# Side-chain swaps in a nanobody against UPF0145 protein EUBHAL_00542

Target, the bacterial UPF0145 protein EUBHAL_00542: MLLVTTERIAGREIEPLGIVEGSSVQTVHAGKDIMNSLKTLVGGELTSYTEMMEKARTLAIDKMVRNAEQMGADAVVCVRYSSSEVMQGAAEVLVYGTAVRLI

Starting nanobody, numbered sequentially along the chain: QVQLVESGGGLVQAGGSLRLSCAASGFTSGYIIDYWYRQAPGKEREWVAAIRSSGSYTRYADSVKGRFTISRDNAKNTVYLQMNSLKPEDTAVYYCNVLTQTKTLLIEEYWGQGTQVTVSA

Modelled complex:
């Protein structure tokens, strides 16, 4: 599945099929929360939250791609991400776009 | 280095059949969609068929539906176009075309050199 944030892929005509989306909610383990608190005291990167958000994005994309494949798409254009905290130590990542066929 | 090599073109009488091949080499891992296009003399290049690398999804231009079949052999990294019930209007240079996307999400486009198909009345 080709993924782009633009409305077009250069040199191709687009047949829009519809909106597709995927989402994932991920949590951070309690032991990693203690380590991240120590890093905020010294101003370092919060590696466990970075890993959580990276995992959430990957899973959300995989779900969106599966949905686009079921629609017979070649690509998803106008790909957008949205993230939010759903509760302490848990985040949702939503990804969406327009499933298309390329000619 | 990525290369696409078409073969199987030639001269055939109307009602005949040809099988075109597009052998691909030098690709890295990534999503692959394969296309066939054709260009007749004095006309714009037109889309003919498409197939995903999985082989589970195929699309055809209305002008070739029921006559042409696109297929893929993943072990040989080769795409085929089986052309049956050929007509003089199918006379064109046929091109294979590949779209890929790498781990850096870069889209790359590749074209073959083309193979001539000539259908005599």
């Amino acid at each position: 599945m080709l993924l782009v944030t633009t409305e077009r892929i250069a040199g191709r005509e687009i047949e829009p099929l519809g909106i597709v989306e995927g989402s994932s909610v991920q949590t951070v383990h309690a032991g990693k929360d203690i380590m991240n608190s120590l890093k905020t005291l010294v101003g370092g990167e919060l590696t466990s939250y970075t890993e959580m958000m990276e995992k959430a994005r990957t899973l959300a994309i995989d779900k969106m791609v599966r949905n686009a494949e079921q629609m017979g798409a070649d690509a998803v254009v106008c790909v957008r991400y949205s993230s939010s905290e759903v509760m302490q130590g848990a985040a949702e990542v939503l990804v969406y776009g327009t499933a298309v066929r390329l000619i | 280095q990525v290369q696409l090599v078409e073969s199987g073109g030639g001269l055939v009488q109307a009602g005949g059949s040809l099988r075109l091949s597009c052998a691909a080499s030098g690709f890295t891992s990534g999503y692959i969609i394969d296309y066939w296009y054709r260009q007749a003399p004095g006309k714009e290049r037109e889309w003919v068929a498409a197939i995903r690398s999985s082989g589970s999804y195929t699309r055809y231009a209305d002008s070739v539906k029921g006559r042409f079949t696109i297929s893929r052999d993943n072990a040989k990294n080769t795409v085929y176009l089986q052309m049956n019930s050929l007509k003089p209007e199918d006379t064109a240079v046929y091109y294979c075309n590949v779209l890929t996307q790498t781990k850096t999400l870069l889209i790359e486009e590749y074209w073959g050199q083309g193979t001539q198909v000539t259908v005599s009345a």

Every structure and binding outcome here was computed, not measured.

## Trial 1: tyrosine 35 to phenylalanine, arginine 59 to lysine, threonine 100 to aspartate

Tyr35 (CDR1) lay against target Arg12 and hydrogen-bonded to target Asp74. Arg59 (CDR2) salt-bridged that aspartate, bonded to the target's Leu102 backbone and rested on target Arg101 despite their like charges. Thr100 (CDR3) grazed target Leu2.

The predicted binding outcome, compared with the start, was a large loss. No reliable complex emerged, leaving the responsible swap unknown.

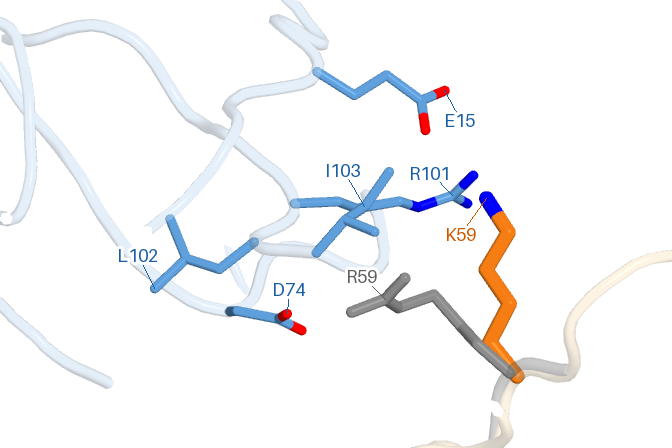
Arginine 59 to lysine, overlaid on the earlier pose near target Asp74 and Arg101 (old side chain gray, new orange, target blue). Here and below, any dashes link polar atoms that lie close in one sampled model; the text counts only contacts that most of the models share.

## Trial 2: tyrosine 31 to isoleucine, arginine 59 to valine

Tyr31 (CDR1) covered target Met1 and Leu2, while Arg59 paired with target Asp74.

In short, predicted binding was much worse, and the placement was uncertain. Valine cannot form a salt bridge, which may have contributed.

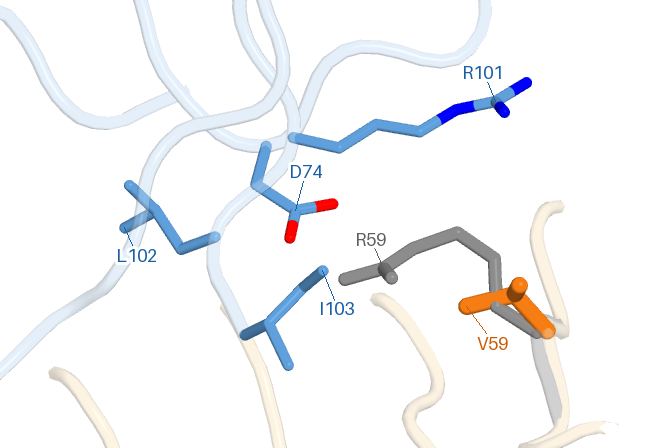
Arginine 59 to valine, overlaid near target Asp74 and Leu102.

## Trial 3: tyrosine 35 to phenylalanine, arginine 52 to glutamate

Tyr35 bonded to target Asp74. Arg52 (CDR2) leaned on target Glu69 and hydrogen-bonded to the backbone there and at target Ala73.

The variant's modelled binding trailed far behind the working design, still the starting sequence. Its pose was unresolved, but removing a hydroxyl and adding negative charge near the target's acids were both plausible costs.

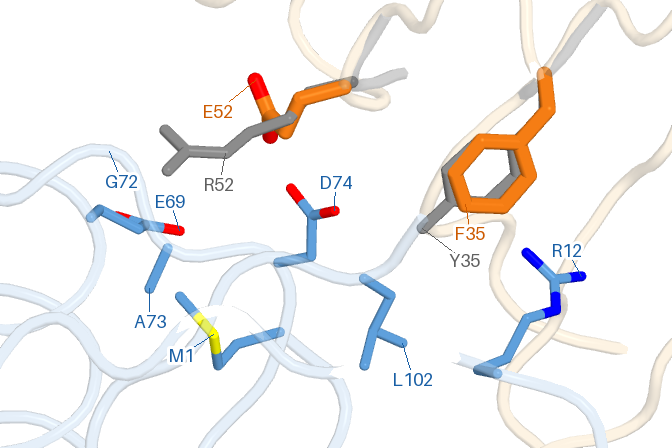
Arginine 52 to glutamate and tyrosine 35 to phenylalanine, overlaid near target Glu69 and Asp74.

## Trial 4: arginine 52 to serine, tyrosine 57 to serine

Arg52 reached the target's Glu69 and Ala73 backbone. Tyr57 (CDR2) lay on target Gly72 and bonded to its backbone.

This pair merited a look because it impaired predicted binding. Ser52 held no lasting contact and Ser57 only brushed target Gly72. Serine was probably too short to reach these backbone groups.

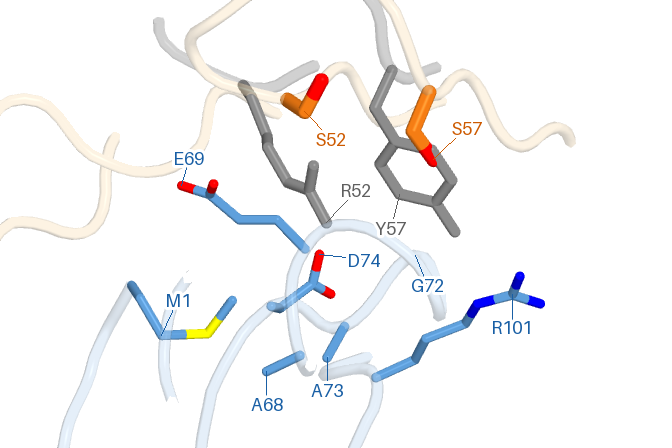
Arginine 52 and tyrosine 57 to serine, beside target Glu69, Gly72 and Ala73.

## Trial 5: tyrosine 35 to lysine, tyrosine 57 to tryptophan

Tyr35 touched target Arg12 and Asp74, and Tyr57 touched target Gly72.

The computed call: much worse, with no dependable pose. Lysine may have been repelled by target Arg12, or tryptophan may have fitted poorly.

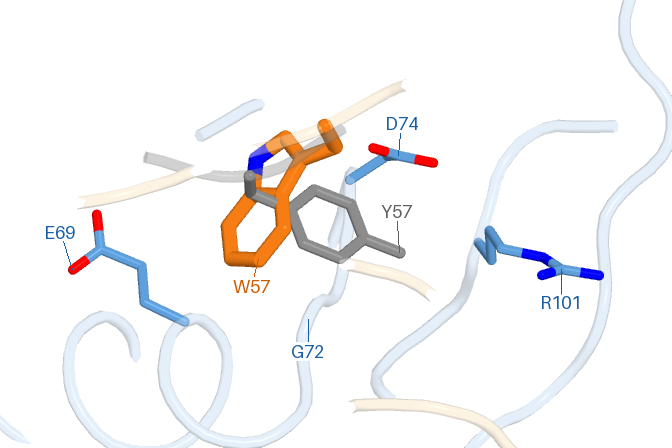
Tyrosine 57 to tryptophan, beside target Glu69 and Gly72.

## Trial 6: tyrosine 31 to histidine, glutamine 101 to valine

Tyr31 met target Met1 and Leu2. The nanobody's Gln101 (CDR3) also touched target Leu2 and bonded to the target's Leu3 backbone.

For these swaps, the predicted verdict was strongly unfavorable. The complex was poorly defined, though valine's inability to make that side-chain hydrogen bond offered one explanation.

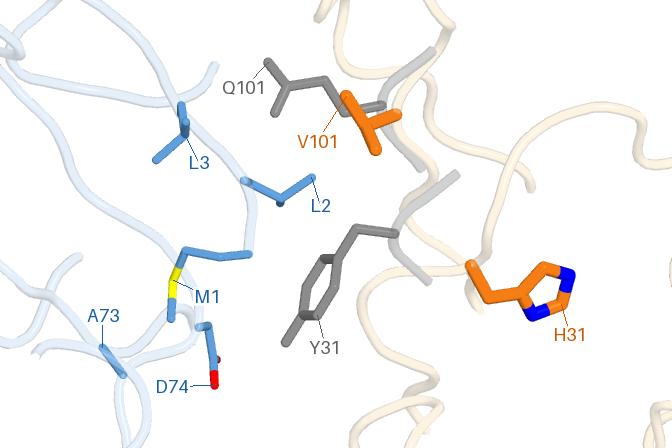
Glutamine 101 to valine and tyrosine 31 to histidine, overlaid near target Met1, Leu2 and Leu3.

## Trial 7: tyrosine 31 to glutamine, arginine 59 to alanine

Tyr31 sat on the target's N-terminus, and Arg59 linked target Asp74 and Leu102.

Against the working design, the expected outcome was a large loss, without a trustworthy pose. Alanine offered neither arginine's charge nor its reach, although the swaps' effects could not be separated.

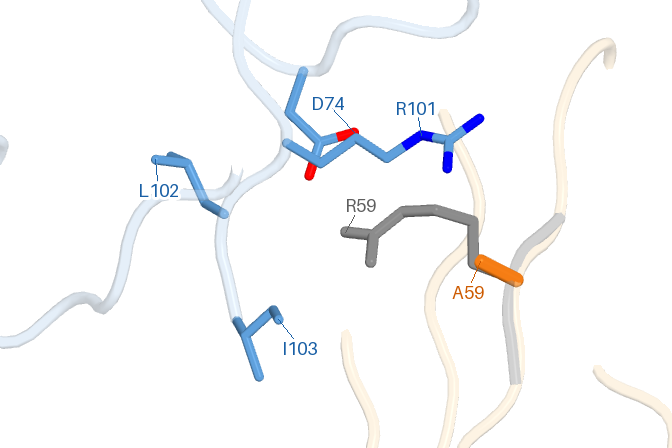
Arginine 59 to alanine, overlaid near target Asp74 and Arg101.

## Trial 8: tyrosine 57 to proline, asparagine 97 to arginine, isoleucine 107 to methionine

Tyr57 bonded to target Gly72. In CDR3, Asn97 hydrogen-bonded to target Arg12, and Ile107 nestled against target Val4 and Ile9.

Summed up, the prediction was far worse. No convincing arrangement appeared. An arginine facing target Arg12 could have been repelled, and proline could have distorted CDR2.

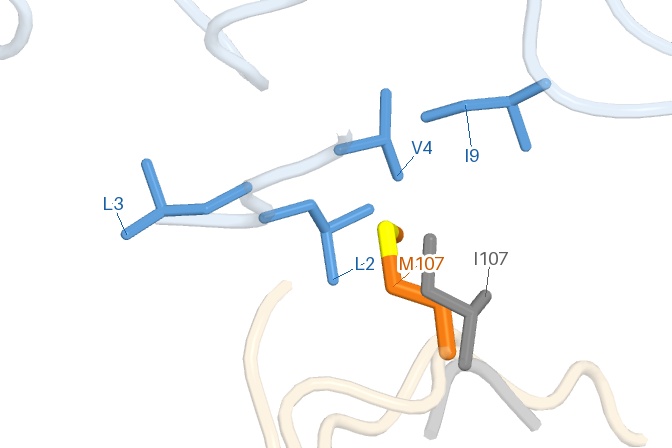
Isoleucine 107 to methionine, overlaid near target Val4 and Ile9.

## Trial 9: tyrosine 31 to phenylalanine, tyrosine 35 to phenylalanine

Tyr31 contacted target Met1 and Leu2, while Tyr35 bonded to target Asp74.

Predicted binding fell well short of the working design's, and the pose became uncertain. Only two hydroxyls had gone. Tyr35's seemed likelier to matter, since it had a bonding partner on the target.

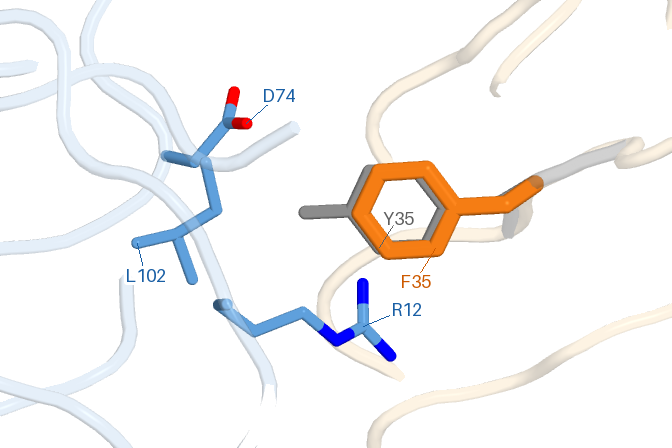
Tyrosine 35 to phenylalanine, overlaid near target Arg12 and Asp74.

## Trial 10: arginine 59 to leucine, asparagine 97 to glutamine

Arg59 paired with target Asp74, and Asn97 bonded to target Arg12.

These swaps were notable for sharply weakening modelled binding, leaving no settled pose. Leucine removed the charge, while the longer glutamine may have misplaced the amide.

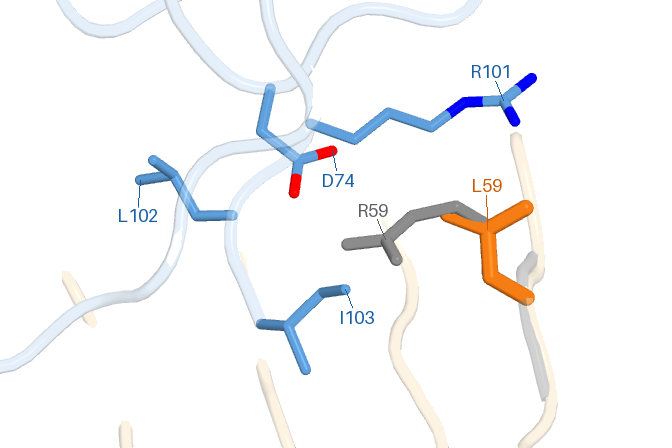
Arginine 59 to leucine, overlaid near target Asp74 and Leu102.

## Trial 11: tyrosine 35 to proline, isoleucine 107 to valine

Tyr35 met target Arg12 and Asp74, and Ile107 met target Val4 and Ile9.

The predicted call: much worse, with the placement in doubt. Proline, which removes the ring and constrains the backbone, was a likelier cause than trimming isoleucine.

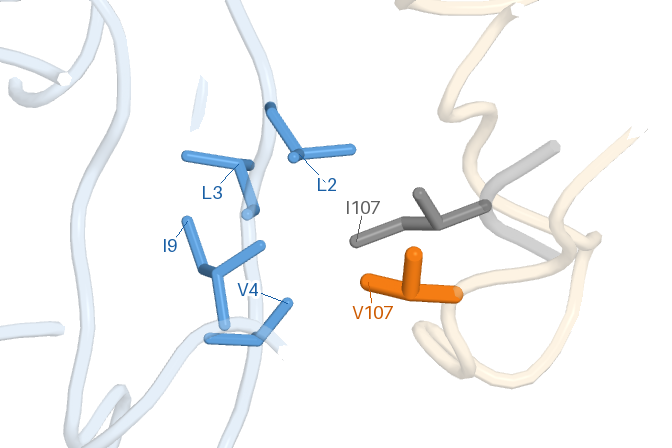
Isoleucine 107 to valine, beside target Val4 and Ile9.

## Trial 12: threonine 100 to serine, threonine 104 to glycine

Both residues lay in CDR3, where Thr100 skimmed target Leu2 and Thr104 had no consistent target contact.

Here the computed verdict was favorable, and the variant became the working design. Ser100 still skimmed target Leu2 and Gly104 stayed clear, but the nanobody's Ile107 now also pressed on that leucine. Added flexibility perhaps let the loop settle closer.

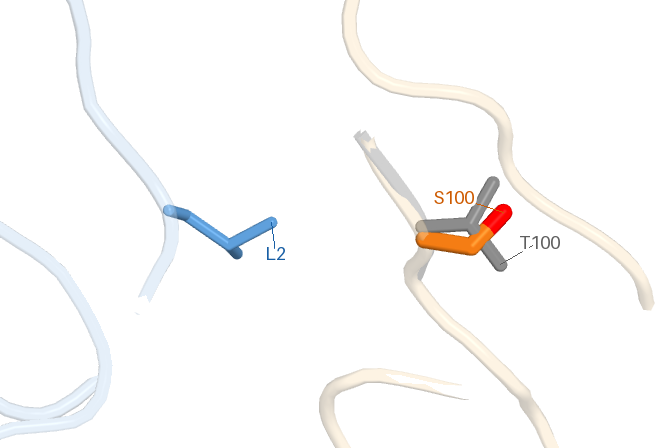
Threonine 100 to serine, beside target Leu2.

## Trial 13: tyrosine 31 to arginine, isoleucine 32 to valine

In the updated working design, neither CDR1 residue touched the target consistently.

The predicted outcome against that design was a gain, and both swaps were kept. Arg31 made no stable contact, whereas Val32 settled onto target Met1 and Leu2, and the nanobody's Ile33 left Leu2. The smaller side chain may have suited this nonpolar patch, though neither swap was tested alone.

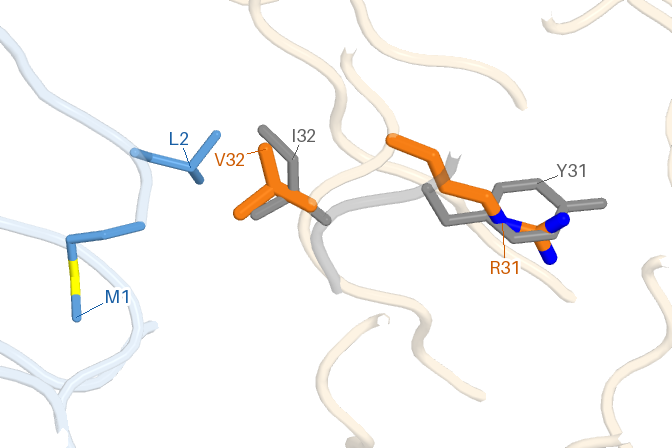
Isoleucine 32 to valine and tyrosine 31 to arginine, near target Met1 and Leu2.

## Trial 14: arginine 52 to threonine, glutamate 109 to aspartate

Arg52 bonded to the target's Glu69 and Ala73 backbone, and Glu109 (CDR3) salt-bridged target Arg12.

In a word, the prediction was worse. Asp109 kept the salt bridge, but Thr52 lost steady contact, as serine had. Insufficient reach at position 52 was the likelier cause.

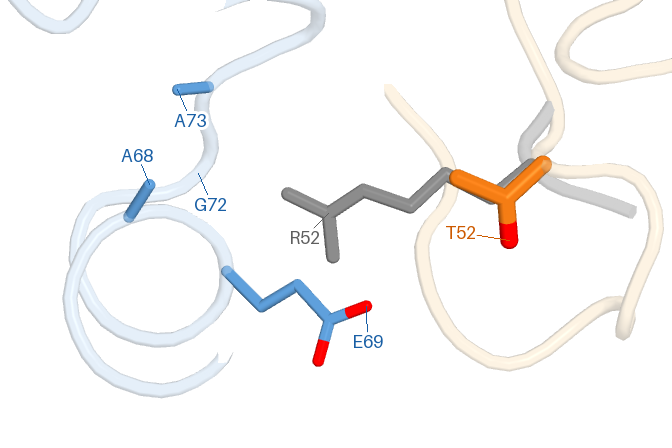
Arginine 52 to threonine, near target Glu69 and Ala73.

## Trial 15: tyrosine 57 to valine, glutamate 109 to alanine

Tyr57 bonded to target Gly72, and Glu109 paired with target Arg12.

Expected binding lagged far behind the working design's. Neither new residue held a contact, although the nanobody's Ile33 regained target Leu2. That packing apparently could not replace a hydrogen bond and a salt bridge.

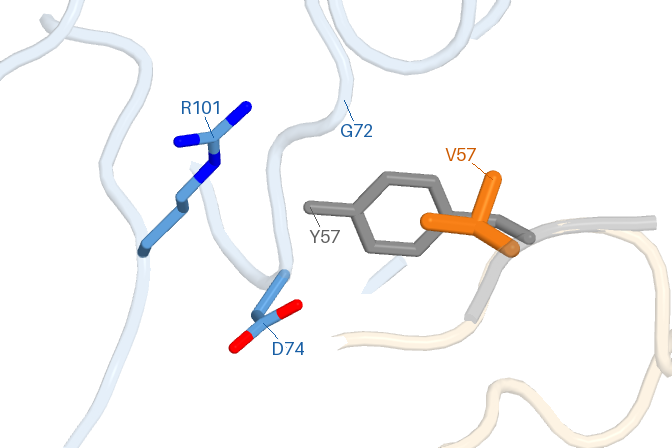
Tyrosine 57 to valine, near target Gly72.

## Trial 16: tyrosine 57 to arginine, serine 100 to threonine, glutamate 109 to aspartate

Tyr57 lay on and bonded to target Gly72, Ser100 grazed target Leu2, and Glu109 paired with target Arg12.

This trio merited a look because it improved predicted binding, and all three swaps were carried forward. Arg57 stayed on target Gly72 while forming a salt bridge and a backbone hydrogen bond with target Glu69, which Arg52 now also salt-bridged. Tyr35 moved its bond from target Asp74 to the target's Leu102 backbone. Thr100 and Asp109 kept their predecessors' contacts, so charge pairing with target Glu69 probably drove the gain.

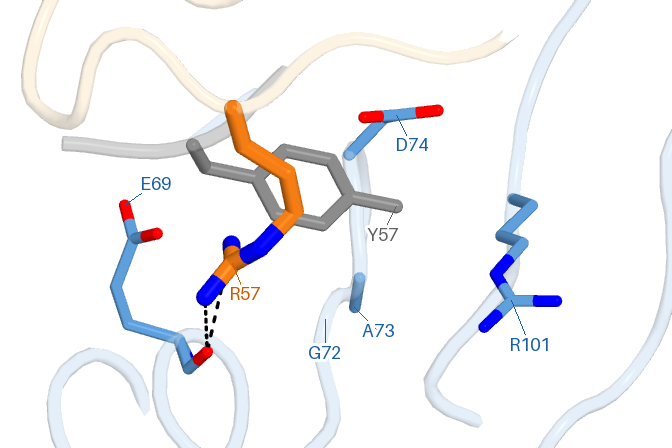
Tyrosine 57 to arginine, beside target Glu69 and Gly72.

## Trial 17: isoleucine 107 to serine, aspartate 109 to phenylalanine

Ile107 covered target Leu2, Val4 and Ile9, while Asp109 salt-bridged target Arg12.

The modelled call: much worse. Ser107 retained only target Leu2, and Phe109 lay against target Leu2, Arg12 and Leu102. Val32 lost its contacts, and Tyr35's bond returned to target Asp74. The ring's packing seemingly could not offset the missing charge and nonpolar cover.

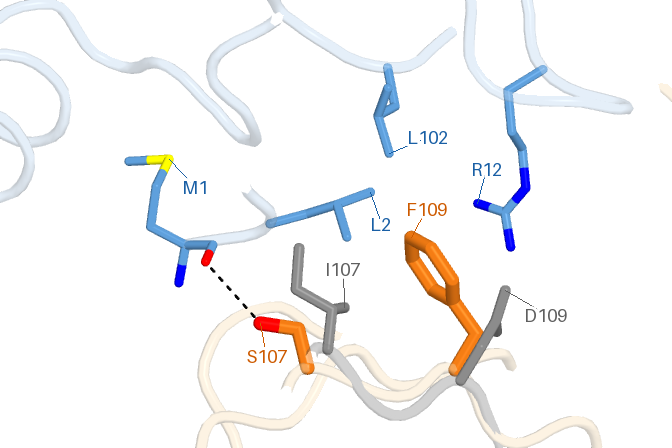
Isoleucine 107 to serine and aspartate 109 to phenylalanine, with the old binder overlaid on the new pose near target Leu2 and Arg12.

## Trial 18: isoleucine 33 to valine, leucine 99 to lysine

Ile33 (CDR1) rested on target Asp74, and Leu99 (CDR3) on target Leu2 and Arg12.

For this pair, the predicted verdict was strongly unfavorable, with no credible pose. Lysine's charge may have been unwelcome between the target's leucine and arginine.

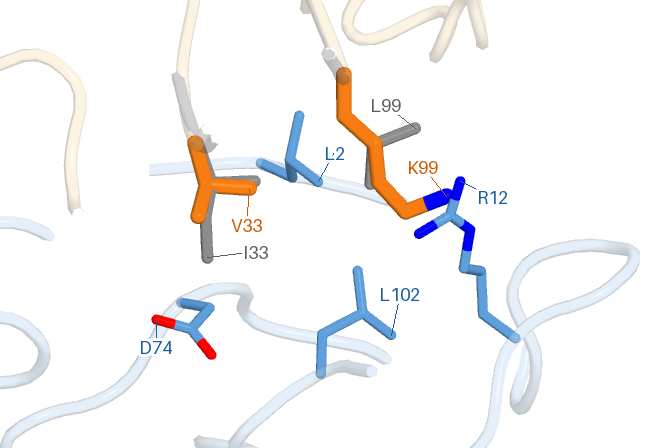
Leucine 99 to lysine and isoleucine 33 to valine, overlaid near target Leu2, Arg12 and Asp74.

## Trial 19: valine 32 to isoleucine, glutamine 101 to threonine, aspartate 109 to tryptophan

Val32 touched target Met1 and Leu2, Gln101 bonded to the target's Leu3 backbone, and Asp109 paired with target Arg12.

Relative to the working design, the computed outcome was a large loss, and the complex was unresolved. Losing the acid at 109 again was a plausible contributor.

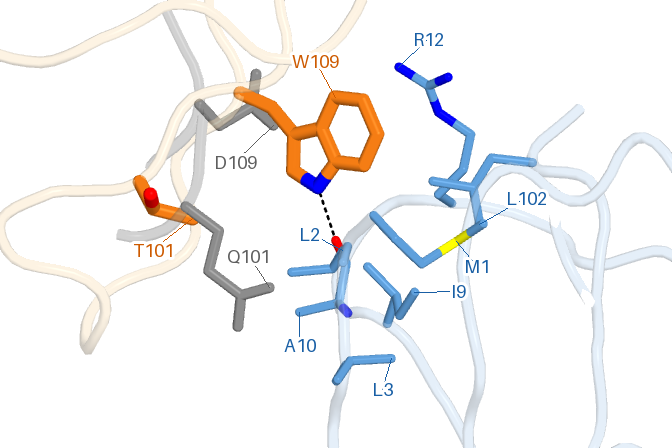
Aspartate 109 to tryptophan and glutamine 101 to threonine, near target Leu3 and Arg12.

## The overall best design

Trial 16 gave the best design, with a confidently modelled interface and far better predicted binding than the start. It carried Arg31, Val32, Arg57, Gly104 and Asp109, with Thr100 restored.

Final sequence: QVQLVESGGGLVQAGGSLRLSCAASGFTSGRVIDYWYRQAPGKEREWVAAIRSSGSRTRYADSVKGRFTISRDNAKNTVYLQMNSLKPEDTAVYYCNVLTQTKGLLIEDYWGQGTQVTVSA

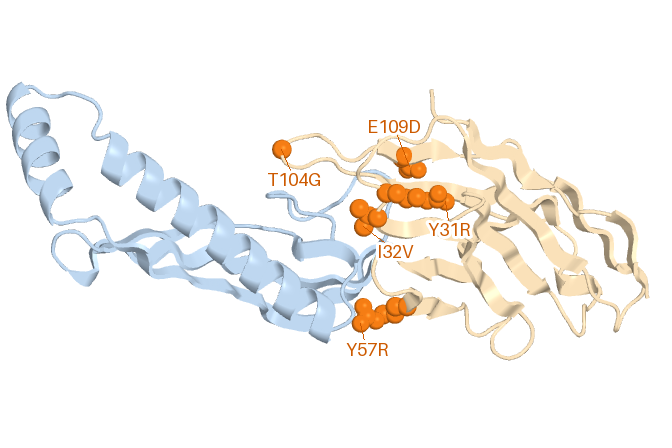
The final complex, with the target pale blue, the nanobody pale orange and side chains differing from the start as orange spheres.

## What this target wanted

The predictions favored long, positive side chains in CDR2: Arg52 and Arg57 at target Glu69, and Arg59 at target Asp74. Around target Arg12 they favored an acid at 109, either glutamate or aspartate, with hydrogen bonds from Asn97 and framework Tyr37.

Nonpolar Val32, Leu99 and Ile107 covered the target's N-terminal patch around Leu2, and framework Trp47 met target Ile103. Tyr35 and Gln101 supplied hydrogen bonds to the target's backbone.

The predictions disfavored short residues at 52 and 57, replacing Tyr35 or Arg59, removing the acid at 109, and adding positive charge beside target Arg12. Because every trial combined swaps, these single-position preferences remained inferences.